The binder covers a mostly helical patch on a stress-response A/B barrel domain-containing protein from Suillineae, a surface where small and polar side chains lie among a few hydrophobic ones. It is a nanobody, numbered here sequentially along the chain rather than by an antibody scheme. Nothing is measured: the structures are computed, and every effect on binding is a judgment drawn from a model's rating of the interface.

Target sequence: MTIHHIVLLKFKPEVTPEQKQSVKDSIRALPSQIPAIQSIVAGDTLFNHLGHGYDEGVIFLFESVAKLDEYRPHKAHTDYQASSAPYIEDKLIFDIESA

Starting nanobody: QVQLVESGGGLVQAGGSLRLSCAASGRTFRYFPMGWFRQAPGKEREIVGAIRGTSGSTYYADSVRGRVTISRDYAQNTVYLQMNSLKPEDTAVYYCAALPPLLPLADAKEEEVNYWGQGTQVTVSS

Predicted structure:
């Protein structure tokens, strides 16, 4: 049983490539800071015909809903949210559970 | 958890060189900016320099201008501080630090550090 926490990000138009990379680094650094995260799936964004302007995607994997619930209020996660907010125009979250 | 272990400290004569190493654990080490701080006797910990995770951009404090180089080896999860033309005022305990990825490197202060190493002593004799 695996929880897929799918996060899509749309960056503000003025955000530079280096700023985008710093946000991406911050996301990819979270598993070392938050034990509840089982792993992440991250990579370079391909062209998405029906992407609706979202520039980056990441999937967080959790062993259970309880682990996802531990992640949400974790200080490292909330610090990431606060520090990245100035760069983010919008985000979409879509959670699913698989066997 | 990220664990950091410094090595390479020791006694060196003024004008000499020394290379410090910081071995890091953790699969996401490559995404943290890494810094070197130092603390001389009776002084506050101060940044020496830092290097970003993915981009490799560097920052150096004015006090070490032109005398130090920070590099990293992603395959070995190691950060290096090469120090040249050493002076007695460089005598300090040197600390490896993992910094927040979104923090501008020039703004790095000891209060902002996510993870510290244990420190390694560098002593520069006259």
């Amino acid at each position: 049983m695996t929880i897929h926490h799918i996060v899509l990000l749309k960056f503000k138009p003025e955000v530079t490539p280096e700023q985008k990379q710093s946000v991406k680094d911050s996301i990819r650094a979270l598993p070392s800071q938050i034990p509840a995260i089982q792993s992440i799936v991250a990579g370079d964004t391909l062209f998405n015909h029906l992407g609706h302007g979202y520039d980056e995607g990441v999937i967080f994997l959790f062993e259970s809903v309880a682990k996802l619930d531990e992640y949400r209020p974790h200080k490292a996660h909330t610090d990431y949210q606060a520090s990245s907010a100035p760069y983010i125009e919008d985000k979409l979250i879509f959670d699913i559970e698989s066997a | 958890q990220v664990q950091l272990v410094e090595s390479g400290g020791g006694l060196v004569q003024a004008g000499g060189s020394l290379r410090l190493s910081c071995a890091a654990s953790g699969r996401t080490f490559r995404y943290f900016p890494m810094g070197w701080f130092r603390q001389a006797p009776g002084k506050e910990r101060e940044i020496v320099g830092a290097i970003r995770g993915t981009s490799g951009s560097t920052y150096y404090a004015d006090s070490v201008r032109g005398r130090v180089t920070i590099s990293r080896d992603y395959a070995q999860n190691t950060v290096y501080l090469q120090m040249n033309s050493l002076k007695p005022e460089d005598t300090a305990v040197y600390y490896c630090a993992a910094l927040p990825p979104l923090l501008p490197l020039a703004d790095a202060k000891e209060e902002e550090v996510n993870y510290w190493g244990q420190g390694t002593q560098v002593t520069v004799s006259s």

Each variant is built on the incumbent, the best design so far, and compared with it. Substitutions always refer to the nanobody.

What does T54Y + S55N do in CDR2? The variant is predicted to bind worse. T54 packs against target Q21 and hydrogen-bonds to target D25, while S55 only grazes target E18. Tyrosine would carry the hydroxyl much farther out, perhaps beyond D25, but the variant has no reliable pose to confirm this.

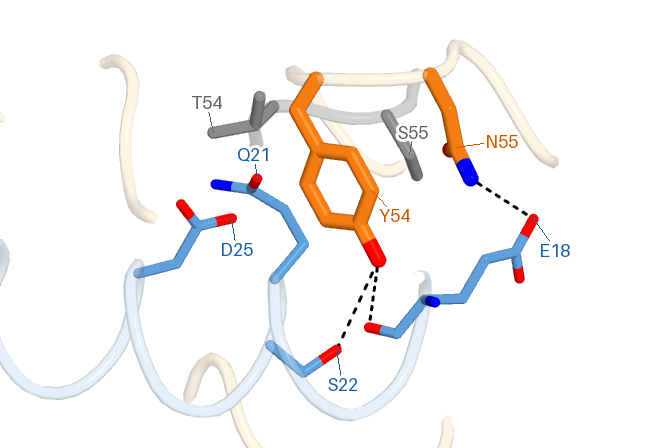
T54Y + S55N near target E18, Q21, S22 and D25, with old side chains gray, new ones orange and target residues blue. The close-ups each come from a single predicted structure, whose polar contacts are dashed; only those that persist from model to model count as bonds in the text.

How does Y31E + P101Y, in CDR1 and CDR3, compare? Predicted binding is reduced, and the nanobody's placement becomes uncertain. Y31 lies against target D25, R28 and A29, and P101 against target D25 and S26. Glutamate may bring unwelcome negative charge near D25, while tyrosine removes proline's restraint on the loop.

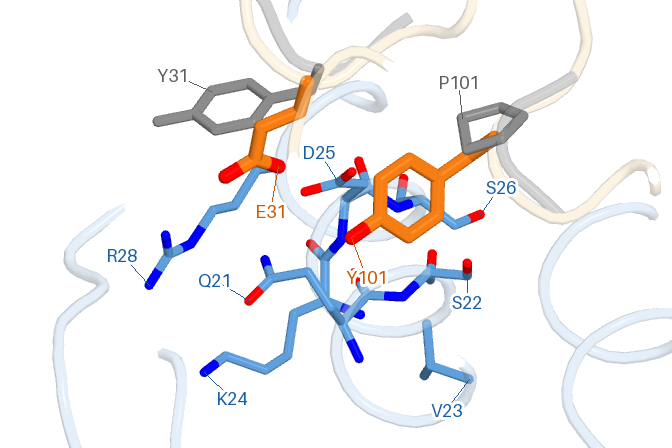
Y31E + P101Y laid onto the incumbent's pose, near target S22, D25, S26 and R28.

What about Y31F + L102F? The modelled interaction gets weaker, with no dependable pose. The first substitution removes only a hydroxyl. The second replaces a leucine nestled among target S22, V23, S26, S83, S84 and Y87, where a rigid ring may fit poorly.

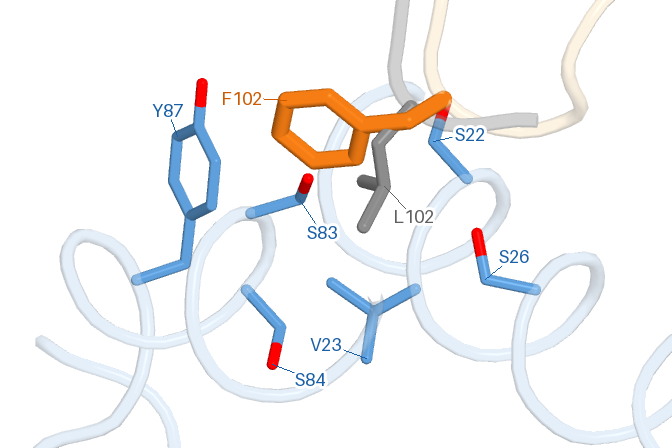
L102F beside target S22, V23, S26, S83, S84 and Y87.

And F32P + L102F? This variant is inferior by the score and cannot be placed with confidence. F32 in CDR1 covers target A29, S32 and Q33; proline gives up that aromatic surface and constrains the backbone. L102F recurs, but without a test on its own it remains only a suspect.

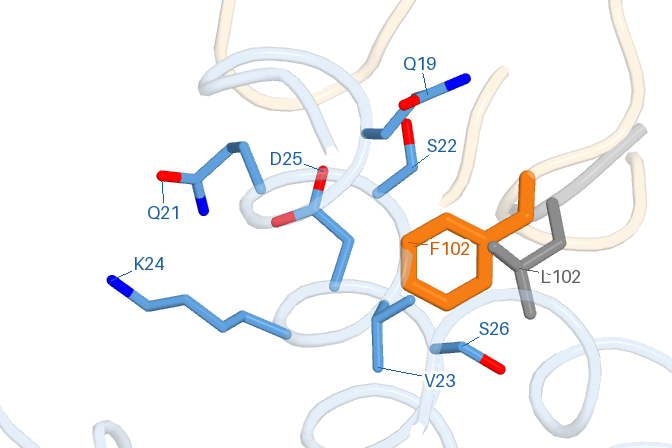
L102F laid onto the incumbent's pose, near target S22, V23, D25 and S26.

What follows from R27L + P101Y? Predicted binding is reduced. R27 in CDR1 only brushes target S32, so its contacts explain little. Tyrosine may be too bulky where P101 meets target D25 and S26, though the model settles on no arrangement that would show it.

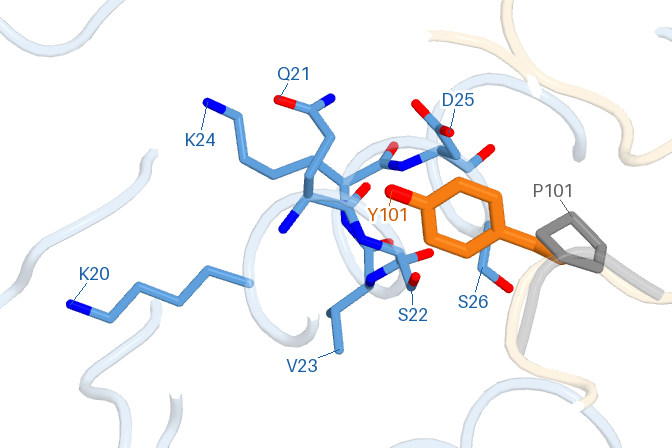
P101Y laid onto the incumbent's pose, near target S22, K24, D25 and S26.

How does Y31G + L102H fare? It is predicted to bind worse, and its pose is unresolved. Glycine strips away the ring lying on target D25, R28 and A29. Histidine puts a polar ring where leucine meets target V23 and Y87. Either could cost hydrophobic packing.

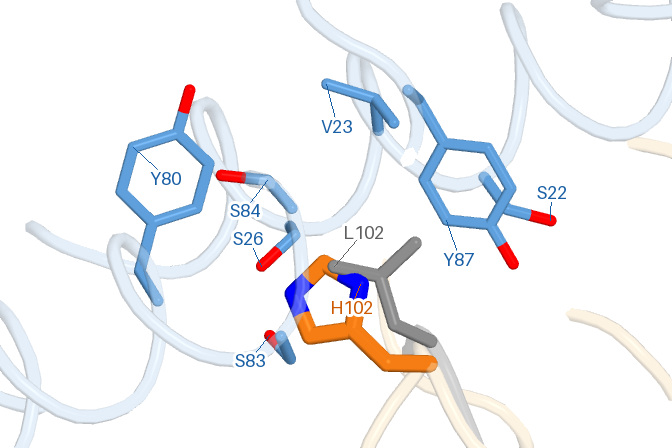
L102H laid onto the incumbent's pose, near target V23, S26, Y80 and Y87.

What happens with F32Y + T54S? The modelled interaction weakens, leaving no trustworthy pose. Tyrosine adds a hydroxyl to the ring on target A29, S32 and Q33. Serine keeps a hydroxyl for target D25 but drops a methyl group that may help pack against target Q21. Even conservative substitutions can matter, although these two cannot be separated.

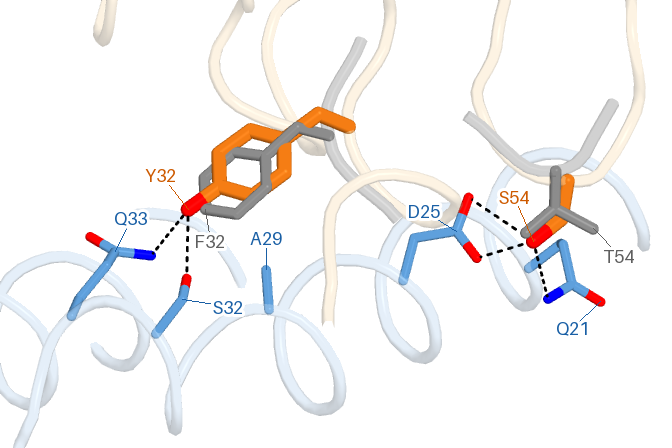
F32Y + T54S beside target Q21, D25, A29, S32 and Q33.

What does T28N + G53L, in CDR1 and CDR2, bring? Predicted binding is improved, and both substitutions enter the incumbent. T28 packs on target R28, A29 and P31 and hydrogen-bonds to target S32; N28 instead bonds to the backbone of target R28. G53 skims target D25, whereas L53 makes no lasting contact.

Their neighbors also change. Nanobody R27 now packs against target P31 and hydrogen-bonds to the backbones of target P31 and I37, while T54 loses its packing on target Q21 and its backbone bond to target D25. The gain plausibly comes from this rearrangement, which either substitution might cause.

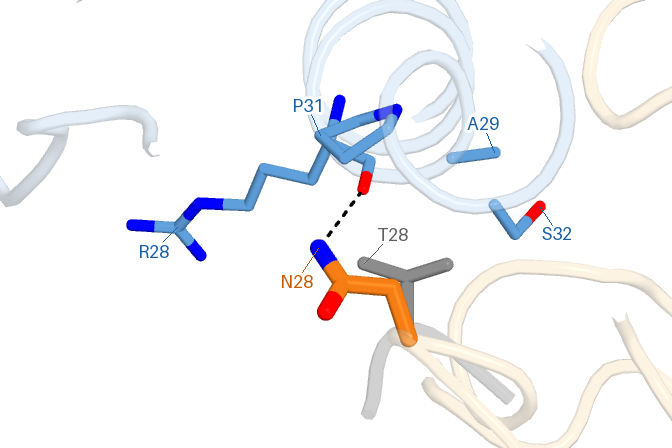
T28N beside target R28, A29, P31 and S32.

Where does N28G + Y31D lead? The variant is predicted to bind far worse and has no convincing pose. Glycine lacks the amide that can bond to the backbone of target R28. Aspartate replaces a broad ring with a short acid near target D25, probably adding repulsion to lost packing.

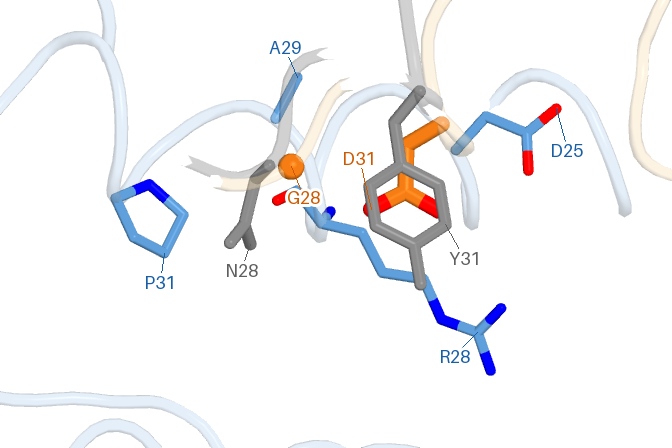
N28G + Y31D beside target D25, R28, A29 and P31.

What is the effect of R27K + N28K? Predicted binding drops sharply, and the placement is uncertain. In the incumbent, R27 bonds to the backbones of target P31, I37 and Q38. Lysine keeps the charge but lacks arginine's wide fan of hydrogen-bond donors. The other lysine replaces the compact N28 amide and may repel target R28.

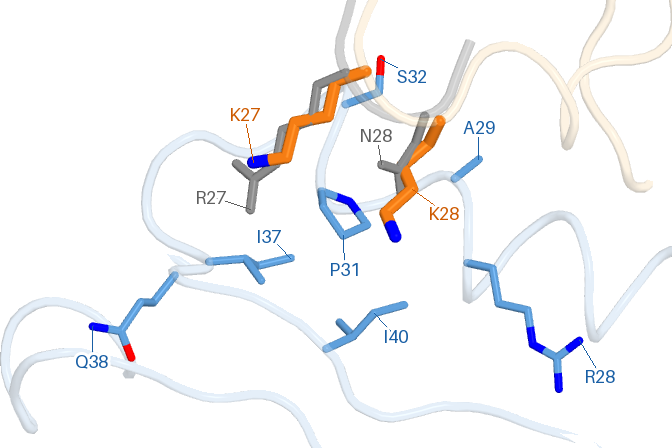
R27K + N28K near target R28, P31, I37 and Q38.

How about P101H + L102I in CDR3? It is greatly inferior by the score, with no reliable pose. Histidine removes the compact proline against target D25 and S26. Isoleucine is as hydrophobic as leucine but branches nearer the backbone, which may hinder its reach toward target V23, Y80 and Y87.

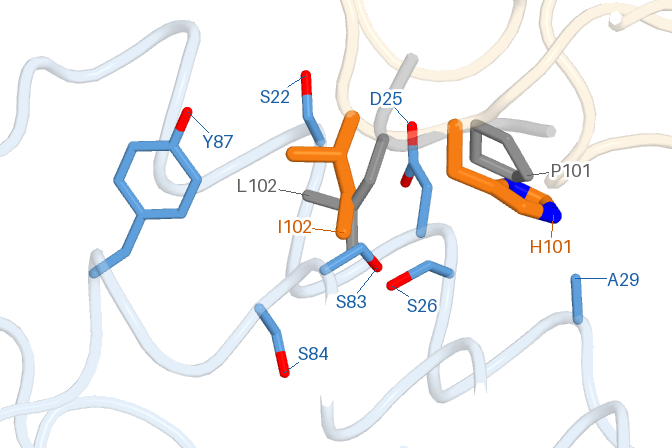
P101H + L102I beside target D25, S26, S83, S84 and Y87.

What comes of Y31F + F32W in CDR1? The modelled interaction gets much stronger, and this becomes the incumbent. F31 covers target D25, R28 and A29 just as tyrosine does. W32 keeps the packing on target A29, S32 and Q33 and adds a hydrogen bond to that serine. Its indole offers both a larger face and an NH donor, making it the likelier contributor, though it is not tested alone.

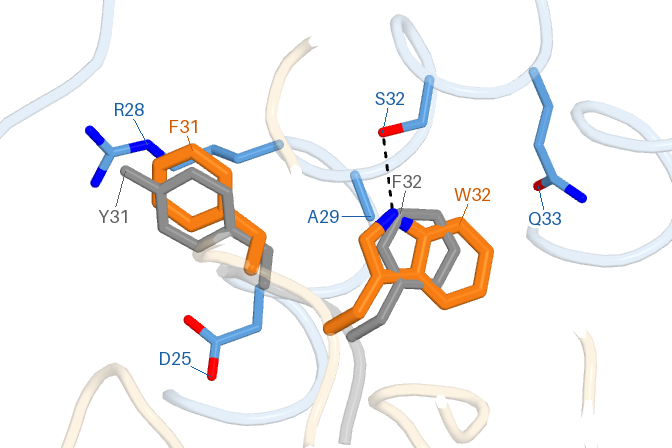
Y31F + F32W against target D25, R28, A29, S32 and Q33.

What does F31V + R52E do, in CDR1 and CDR2? Predicted binding is greatly reduced, and no pose is dependable. Valine probably covers less of target D25, R28 and A29 than the ring does. R52 makes only glancing contact with target S22, but reversing its charge near the acidic target E18 and D25 could be costly.

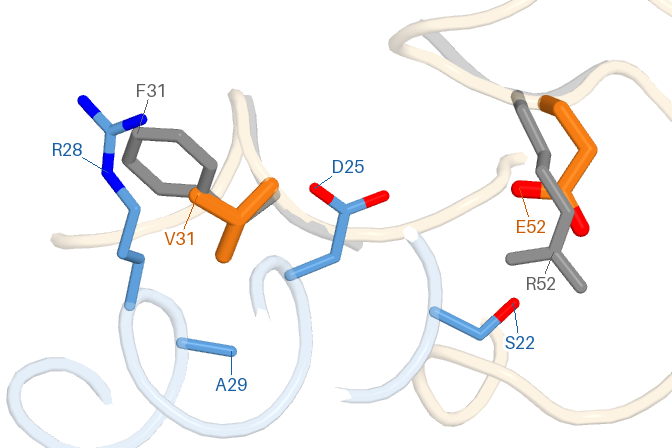
F31V + R52E laid onto the incumbent's pose, near target S22, D25, R28 and A29.

How does P101F + Y115R in CDR3 compare? It is predicted to bind much worse. F101 retains proline's packing on target D25 and S26, reaches target A29, and bonds through its backbone to target S22. R115, like the tyrosine, stays at the fringe near target Q33. Nanobody R52 gains a salt bridge to target E18 and a hydrogen bond to target S22.

However, W32 loses its packing on target S32, and L102 its packing on target S26. The new contacts may come at the expense of these better-fitting ones, but the contacts alone do not explain so large a fall.

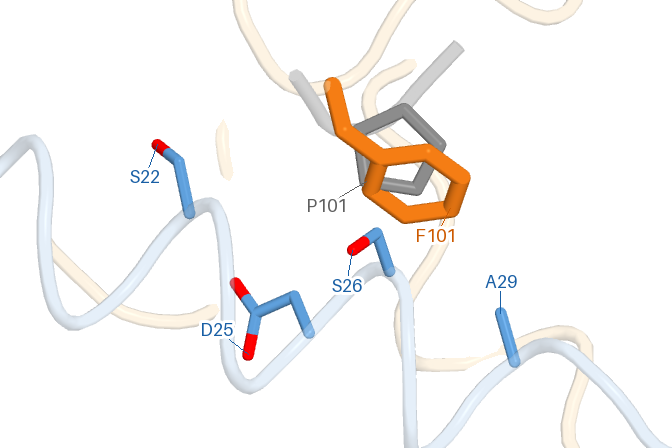
P101F beside target S22, D25, S26 and A29.

What about F31Y + L102M? The variant is superior by the score, and both substitutions are carried forward. Restored Y31 covers the same target residues as phenylalanine. M102 keeps leucine's packing on target S22, V23, S26, S83 and Y87, but not S84. Meanwhile, nanobody R52 packs against and hydrogen-bonds to target S22 and forms a salt bridge with target D25. Flexible, unbranched methionine may let the loops settle more favorably, though the credit belongs to the pair.

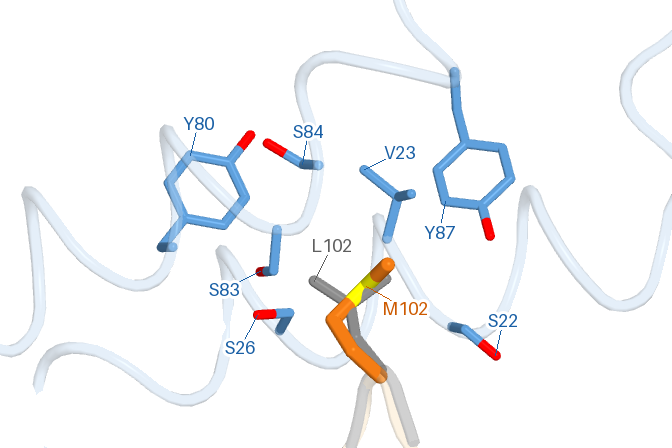
L102M among target S22, V23, S26, Y80, S83, S84 and Y87.

What results from Y31P + Y115A? The modelled interaction gets far weaker. The new proline still touches target D25, R28 and A29, while A115 loses tyrosine's faint contact with target S32 and Q33. Nanobody N28 and P101 even gain backbone hydrogen bonds, to target S32 and S22 respectively. These contacts do not account for the drop; a smaller buried surface or an altered CDR1 shape might.

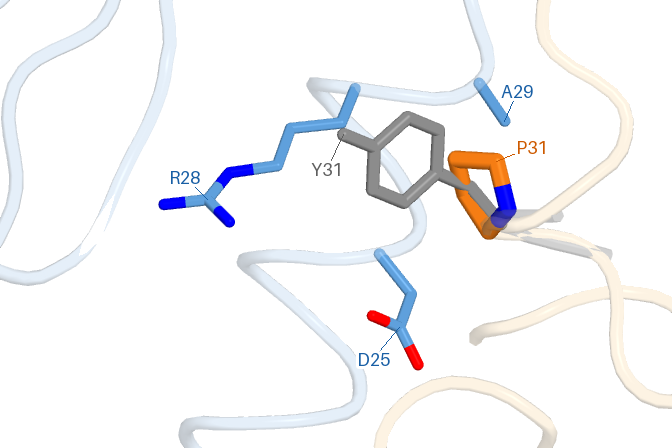
Y31P beside target D25, R28 and A29.

How does R27G + R52H fare? Predicted binding is strongly reduced, and the nanobody cannot be placed reliably. Glycine removes the side chain that packs on target P31 and bonds to the backbones of target P31, I37 and Q38. Histidine, shorter and mostly neutral, is unlikely to reproduce the links from R52 to target S22 and D25.

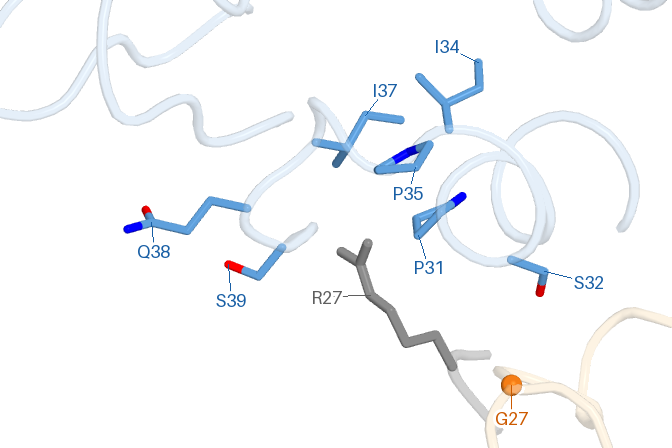
R27G laid onto the incumbent's pose, near target P31, S32, I37 and Q38.

The best design overall is the incumbent established by F31Y + L102M. Relative to the start it carries T28N + F32W + G53L + L102M, with position 31 back at tyrosine. It is predicted to bind far better than the starting nanobody, and its modelled interface is confident.

Final nanobody: QVQLVESGGGLVQAGGSLRLSCAASGRNFRYWPMGWFRQAPGKEREIVGAIRLTSGSTYYADSVRGRVTISRDYAQNTVYLQMNSLKPEDTAVYYCAALPPMLPLADAKEEEVNYWGQGTQVTVSS

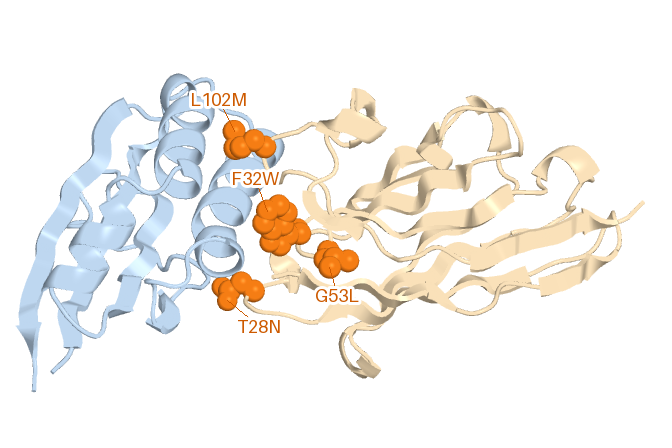
The final complex, with the target pale blue, the nanobody pale orange and side chains that differ from the start as orange spheres.

On this target, the predictions favor aromatic packing flanked by well-placed hydrogen bonds. In the nanobody's CDR1, that means tyrosine or phenylalanine at 31 over target D25, R28 and A29, and tryptophan at 32 over target A29, S32 and Q33. Arginine at 27 and asparagine at 28 supply bonds to the target's backbone. In CDR2, arginine at 52 and threonine at 54 engage target D25 and the nearby S22 and Q21. In CDR3, the predictions favor compact proline at 101 and an aliphatic chain at 102, methionine or leucine, reaching target V23 and Y87.

They disfavor variants with small or acidic residues at nanobody position 31, aromatic rings at 101 or 102, isoleucine at 102, or the loss of either interface arginine. Because every substitution comes with a partner, these preferences are inferred from combinations.